# Side-chain choices in a minibinder for tRNA-(guanine-N1)-methyltransferase

The starting design was a 65-residue minibinder that laid one strand alongside a strand of its target, a sequence listed as tRNA-(guanine-N1)-methyltransferase. All structures and outcomes here were computed, not measured, with each effect judged from a predicted interface.

Target: MSWIDIGHIDEVPLRGARLLKTPMGCIAVFRTAEAEVFAASNSCPHKGGPLSEGIVHGQSVTCPLHNWVFDLNTGEAQGADDGRIETYPLRLEGARILIDASALARRSAA

Starting design: SIRKEIDELARKMAEDFAANGADAPMNDEARRLYARIVELTEELGGPSYFKTFKVGDVLVLVIVQ

The two are predicted to dock like this:
Amino acid sequence: MSWIDIGHIDEVPLRGARLLKTPMGCIAVFRTAEAEVFAASNSCPHKGGPLSEGIVHGQSVTCPLHNWVFDLNTGEAQGADDGRIETYPLRLEGARILIDASALARRSAA
Amino acid sequence: SIRKEIDELARKMAEDFAANGADAPMNDEARRLYARIVELTEELGGPSYFKTFKVGDVLVLVIVQ
């Protein structure tokens, strides 16, 4: 299992996000608390809204286009909305954020 | 060296890819650079390569698995 260093947690705004572009797609890295991060696909499944520009609240993000709310732990839309975003495991080693390269490989296998 | 050539191509690809829109797919130039990186990674005898690039506020992960 390969963990790839994707930078320092201080580079991610608190209750905000930063982008990680890959050949398999764009991933948003959210900072939900001082030492808490989540990664998910940046494209809202509704109409492609950029989740990195959404509102981060609790462990959820609200898409800026049509206000769909996603739980960042599960990737599932909340309330009456029906949809799911792909999530990617992250780990913190001190202040360094690591992403699981194996999760990225699953996207390319289709 | 082949490794240095891969790293240079990956940097050029990352710069081009970072300049696109946030969710834009790879353009033809980025795709061409990525294809060359895949070829060179195979010539190096390894099945994988990865390197992360910071371009402004955007991170680009160039990964071949």

Binder Leu59 and Leu61 paired with the target backbone at Leu19 and Lys21. The binder's first strand lay against target Ile4 and Asp5, while its helices and their connecting loop gathered around target Lys21 to Pro23 and reached Asn42. Each candidate made one substitution in the incumbent, the best design so far.

1. Phenylalanine 50, on the binder's first strand against target Ile4, was changed to histidine. The candidate ranked better and became the incumbent. His50 still touched Ile4, while nearby packing shifted, with binder Thr52 replacing Leu59 against target Ile6. A smaller, more polar ring may have let the strands settle differently.

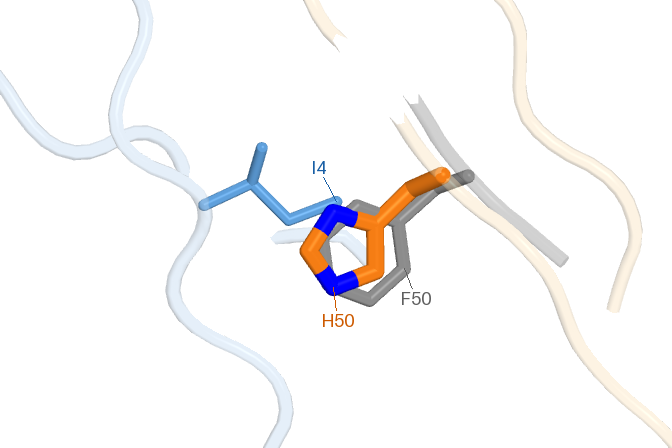
Phenylalanine 50 to histidine beside target Ile4, with the old side chain gray, the new one orange and target residues blue. These views use one predicted model apiece and draw its polar contacts as dashes; some don't hold up in repeat predictions, and the text doesn't count them.

2. Histidine 50 to tryptophan enlarged the ring resting on target Ile4. This was predicted to be severely damaging, and His50 stayed. The binder could not be placed reliably, so crowding by the larger ring is only a possible explanation.

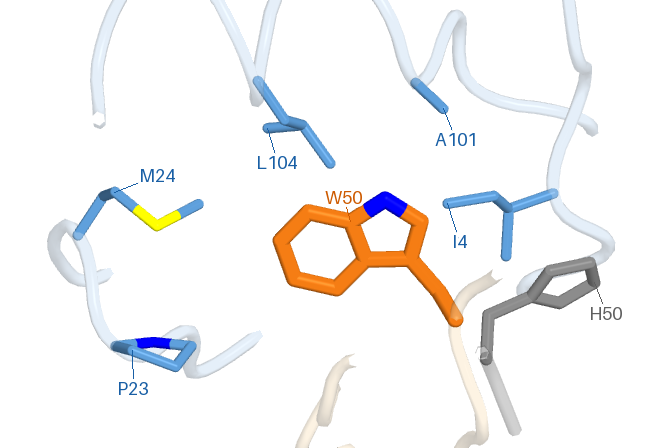
Histidine 50 to tryptophan, with target Ile4, Pro23 and Met24.

3. Threonine 52 to tryptophan replaced a first-strand residue that hydrogen-bonded to the backbone of target Asp5 and touched Ile6. It ranked far worse and was dropped. No trustworthy arrangement emerged, though exchanging a compact hydroxyl-bearing side chain for a bulky ring may have spoiled the fit.

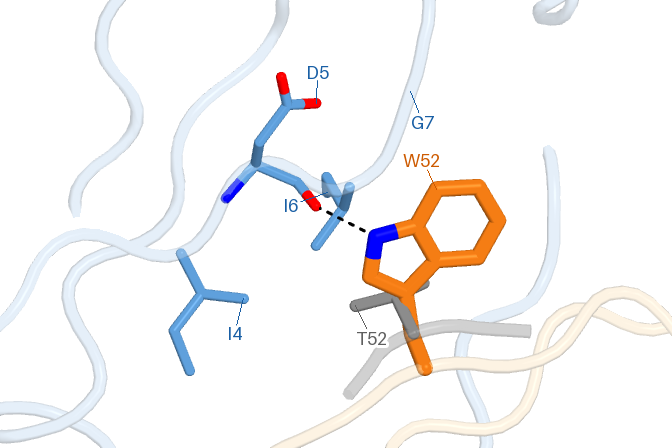
Threonine 52 to tryptophan, with target Ile4 through Gly7.

4. On the second strand, leucine 59 to methionine altered a side chain lying against target Leu20. The substitution was predicted to be tolerated, without benefit, so leucine remained. Methionine preserved the backbone pairing and also reached target Val29, suggesting that the pairing mattered more than extra reach.

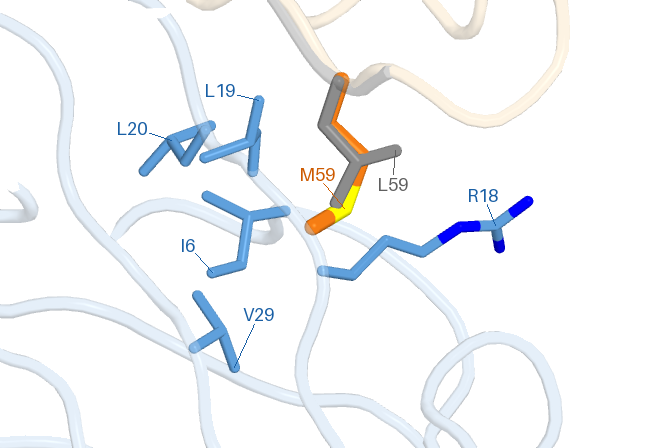
Leucine 59 to methionine, with target Leu19, Leu20 and Val29.

5. Phenylalanine 17 to tyrosine added a hydroxyl to a first-helix residue that rested on target Lys21 and Thr22 and bonded to Lys21 through its own backbone. Computed to be favorable, it was carried forward. Tyr17 kept those contacts and hydrogen-bonded to the Thr22 backbone, while binder Ile63 gained contact with target Pro23. The hydroxyl probably anchored a ring that already fitted.

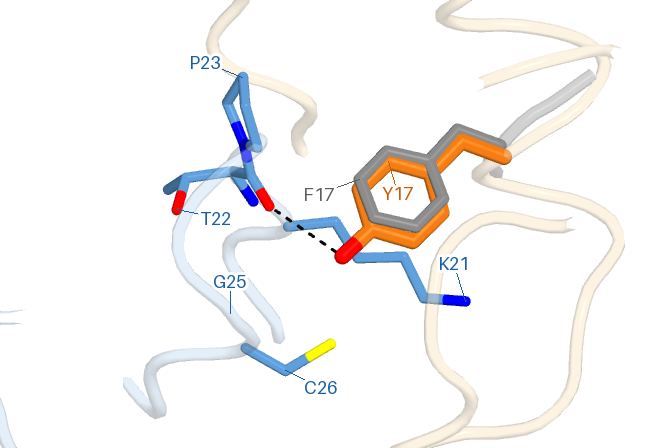
Phenylalanine 17 to tyrosine, with target Lys21, Thr22 and Pro23.

6. Glutamine 65 to arginine changed the binder's last residue, which hydrogen-bonded to the backbone of target Ala101. The candidate ranked worse and was set aside. Arginine only grazed target Ala101, Ser102 and Ala105, so the missing bond was the likely cost.

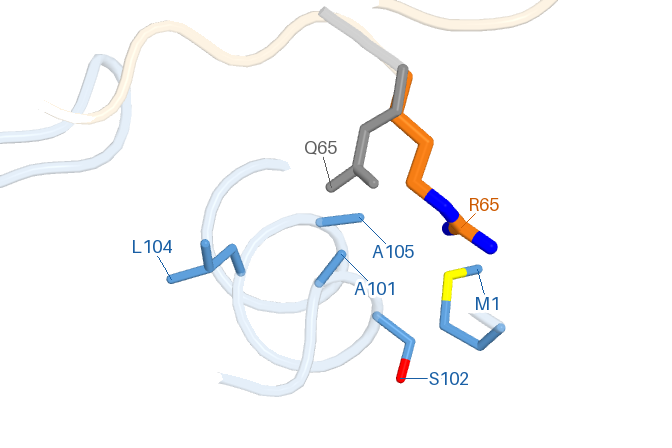
Glutamine 65 to arginine, with target Ala101, Ser102 and Ala105.

7. In the loop between the helices, aspartate 23 to isoleucine replaced a residue that by now touched and hydrogen-bonded to target Ser43. The ranking was essentially unchanged, and aspartate stayed. Isoleucine lost the bond but lay against target Ser43, Gly48 and Pro50, while the backbone of binder Ala22 bonded to target Asn42. These gains may have offset the loss.

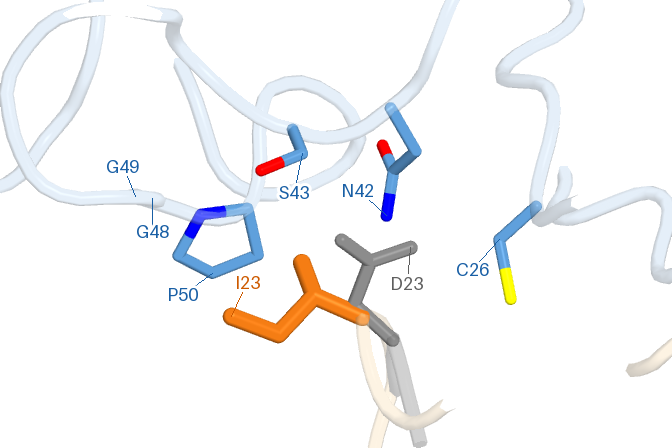
Aspartate 23 to isoleucine, with target Ser43, Gly48 and Pro50.

8. Tyrosine 17 to glutamine exchanged the ring on target Lys21 and Thr22 for a flexible amide. The result was computed to be unfavorable, leaving Tyr17 in place. Glutamine retained only the backbone bond to Lys21, and binder Met26 lost contact with target Pro23. A polar group alone apparently could not stand in for the ring.

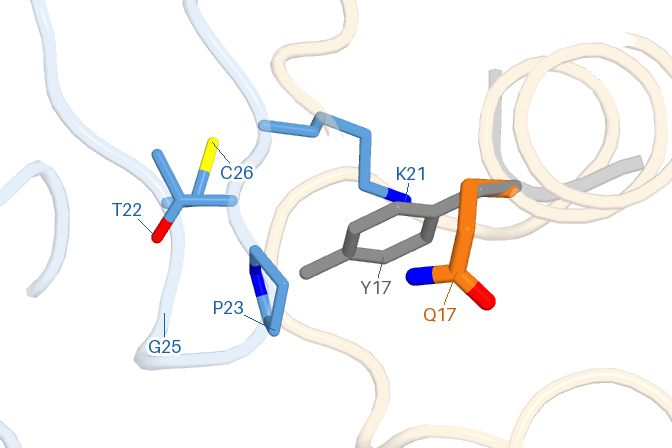
Tyrosine 17 to glutamine, with target Lys21, Thr22 and Pro23.

9. Threonine 52 to lysine put a positive charge where the binder met target Ile6 and the Asp5 backbone. It ranked worse and was not kept. Lysine held both contacts and formed a salt bridge with Asp5, but sat near the positive target Arg96, and binder Asp57 lost its salt bridge to target Arg18. Repulsion and rearrangement may have outweighed the new charge pair.

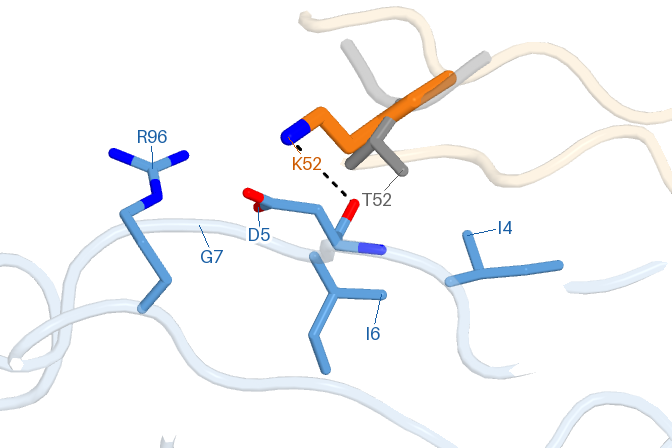
Threonine 52 to lysine, with target Asp5, Ile6 and Arg96.

10. Aspartate 23 to asparagine removed the charge from the loop residue bonded to target Ser43. This was predicted to be advantageous, and the candidate became the incumbent. Asn23 touched target Asn42 and Ser43 and hydrogen-bonded to Asn42 and the Gly48 backbone. An amide can both donate and accept hydrogen bonds, which probably suited these loops better than aspartate or isoleucine did.

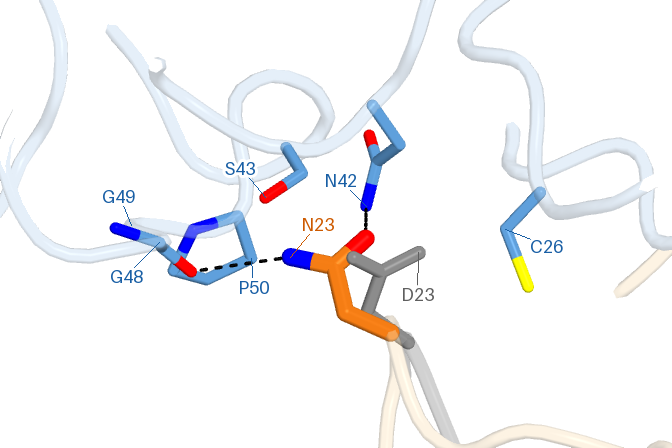
Aspartate 23 to asparagine, with target Asn42, Ser43 and Gly48.

11. Asparagine 20 to glutamine lengthened a loop residue whose backbone bonded to target Lys21. The candidate ranked about level with the incumbent, which stood. The bond persisted, as might be expected of a main-chain contact.

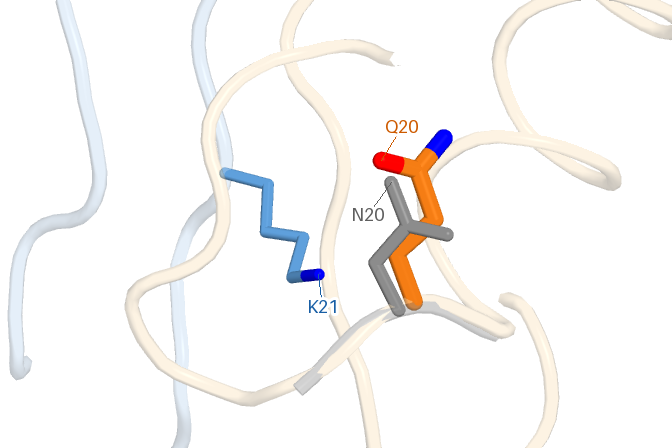
Asparagine 20 to glutamine beside target Lys21.

12. On the second helix, tyrosine 34 to lysine replaced a ring lying against target Pro23. It was computed to be strongly unfavorable and was discarded. Lysine still reached Pro23, but binder Gln65 lost its bond to target Ala101. Aromatic faces stack well on proline, and a flexible charged chain was probably a poor substitute.

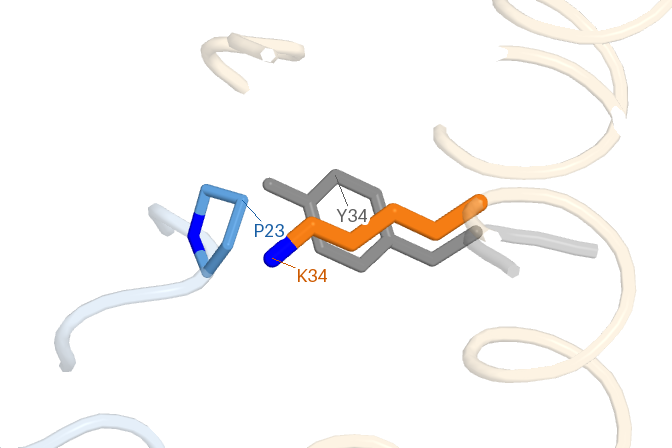
Tyrosine 34 to lysine beside target Pro23.

13. Asparagine 20 to aspartate placed a negative charge on the residue whose backbone met target Lys21. The predicted effect was neutral, so Asn20 remained. The same bond formed with no added salt bridge, again suggesting that this side chain contributed little.

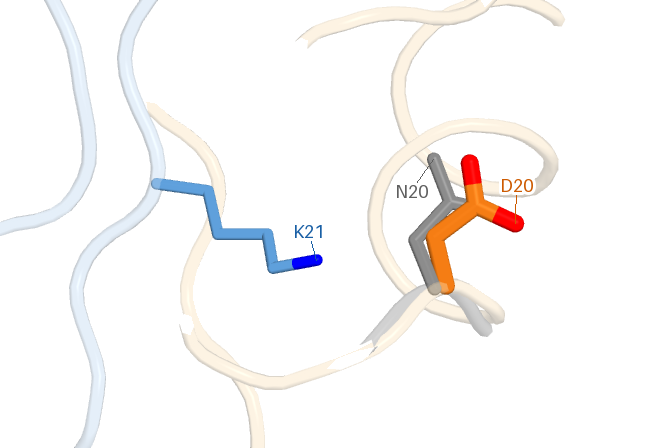
Asparagine 20 to aspartate beside target Lys21.

14. Leucine 61 to aspartate changed a second-strand residue that nestled against target Ile4 and Thr22 and paired with the Lys21 backbone. The candidate ranked far worse, and leucine was retained. Aspartate kept the pairing but touched target Leu20 instead of Ile4 and Thr22, and binder Thr52, Lys54 and Asp57 lost packing. Burying a charge in this largely nonpolar patch was the likely penalty.

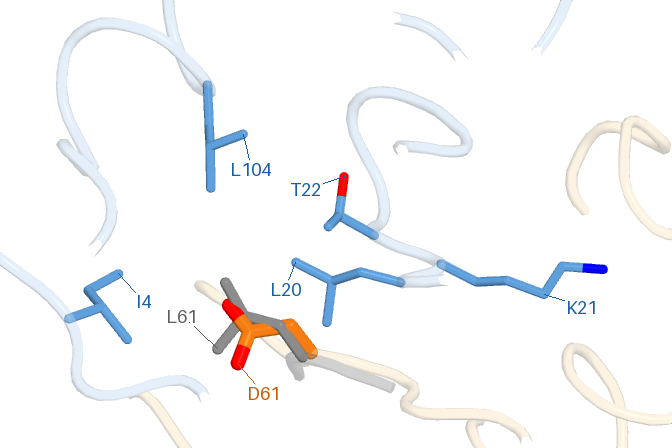
Leucine 61 to aspartate, with target Ile4, Leu20, Lys21 and Thr22.

15. Tyrosine 17 to alanine trimmed the side chain covering target Lys21 and Thr22 to a methyl group. Predicted to be damaging, it was not adopted. As with glutamine, only the backbone bond to Lys21 survived, which pointed to a role for the ring and its hydroxyl.

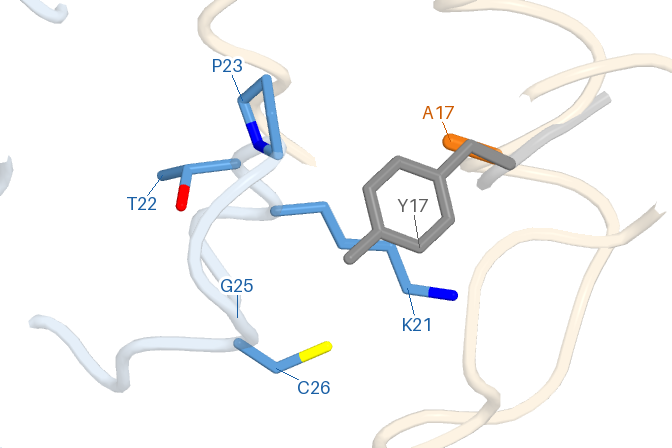
Tyrosine 17 to alanine, with target Lys21, Thr22 and Pro23.

16. Threonine 52 to tryptophan was tried with Tyr17 and Asn23 now present, the threonine still meeting target Ile6 and the Asp5 backbone. It ranked far worse, and the incumbent held. Tryptophan kept those contacts and reached target Gly7, but packing was lost between binder Lys54 and target Glu11, and between binder Leu61 and target Thr22. Its bulk may have displaced both strands.

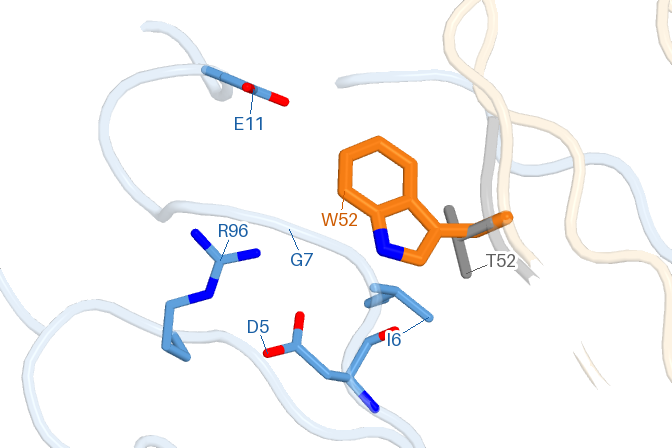
Threonine 52 to tryptophan, with target Asp5, Ile6, Gly7 and Glu11.

The best design combined phenylalanine 50 to histidine, phenylalanine 17 to tyrosine and aspartate 23 to asparagine. It ranked far better than the start, and its interface was predicted with confidence.

Final design: SIRKEIDELARKMAEDYAANGANAPMNDEARRLYARIVELTEELGGPSYHKTFKVGDVLVLVIVQ

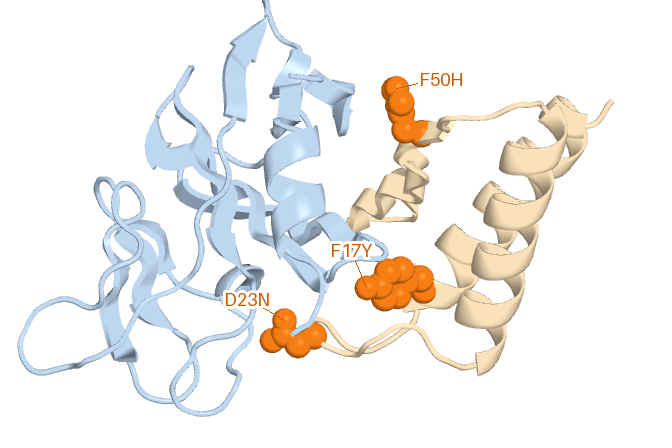
The final complex, with the target pale blue, the binder pale orange and side chains that differ from the start as orange spheres.

Against this target, the predictions favored a binder strand paired with target Leu19 to Lys21, carrying nonpolar leucine at 61 and leucine or methionine at 59. They also favored aromatic cover for target Lys21 to Pro23, supplied by binder Tyr17 and Tyr34. Modestly sized polar side chains did best elsewhere: binder His50 and Thr52 along target Ile4 to Ile6, Asn23 between target Asn42 and Gly48, and Gln65 at target Ala101. Binder position 20 accepted each polar residue tried.

The predictions argued against tryptophan at binder positions 50 and 52, losing the ring at 17 or 34, aspartate at 61, and long positive side chains at 52 or 65. An added contact was not enough by itself, especially when neighboring contacts were lost with it.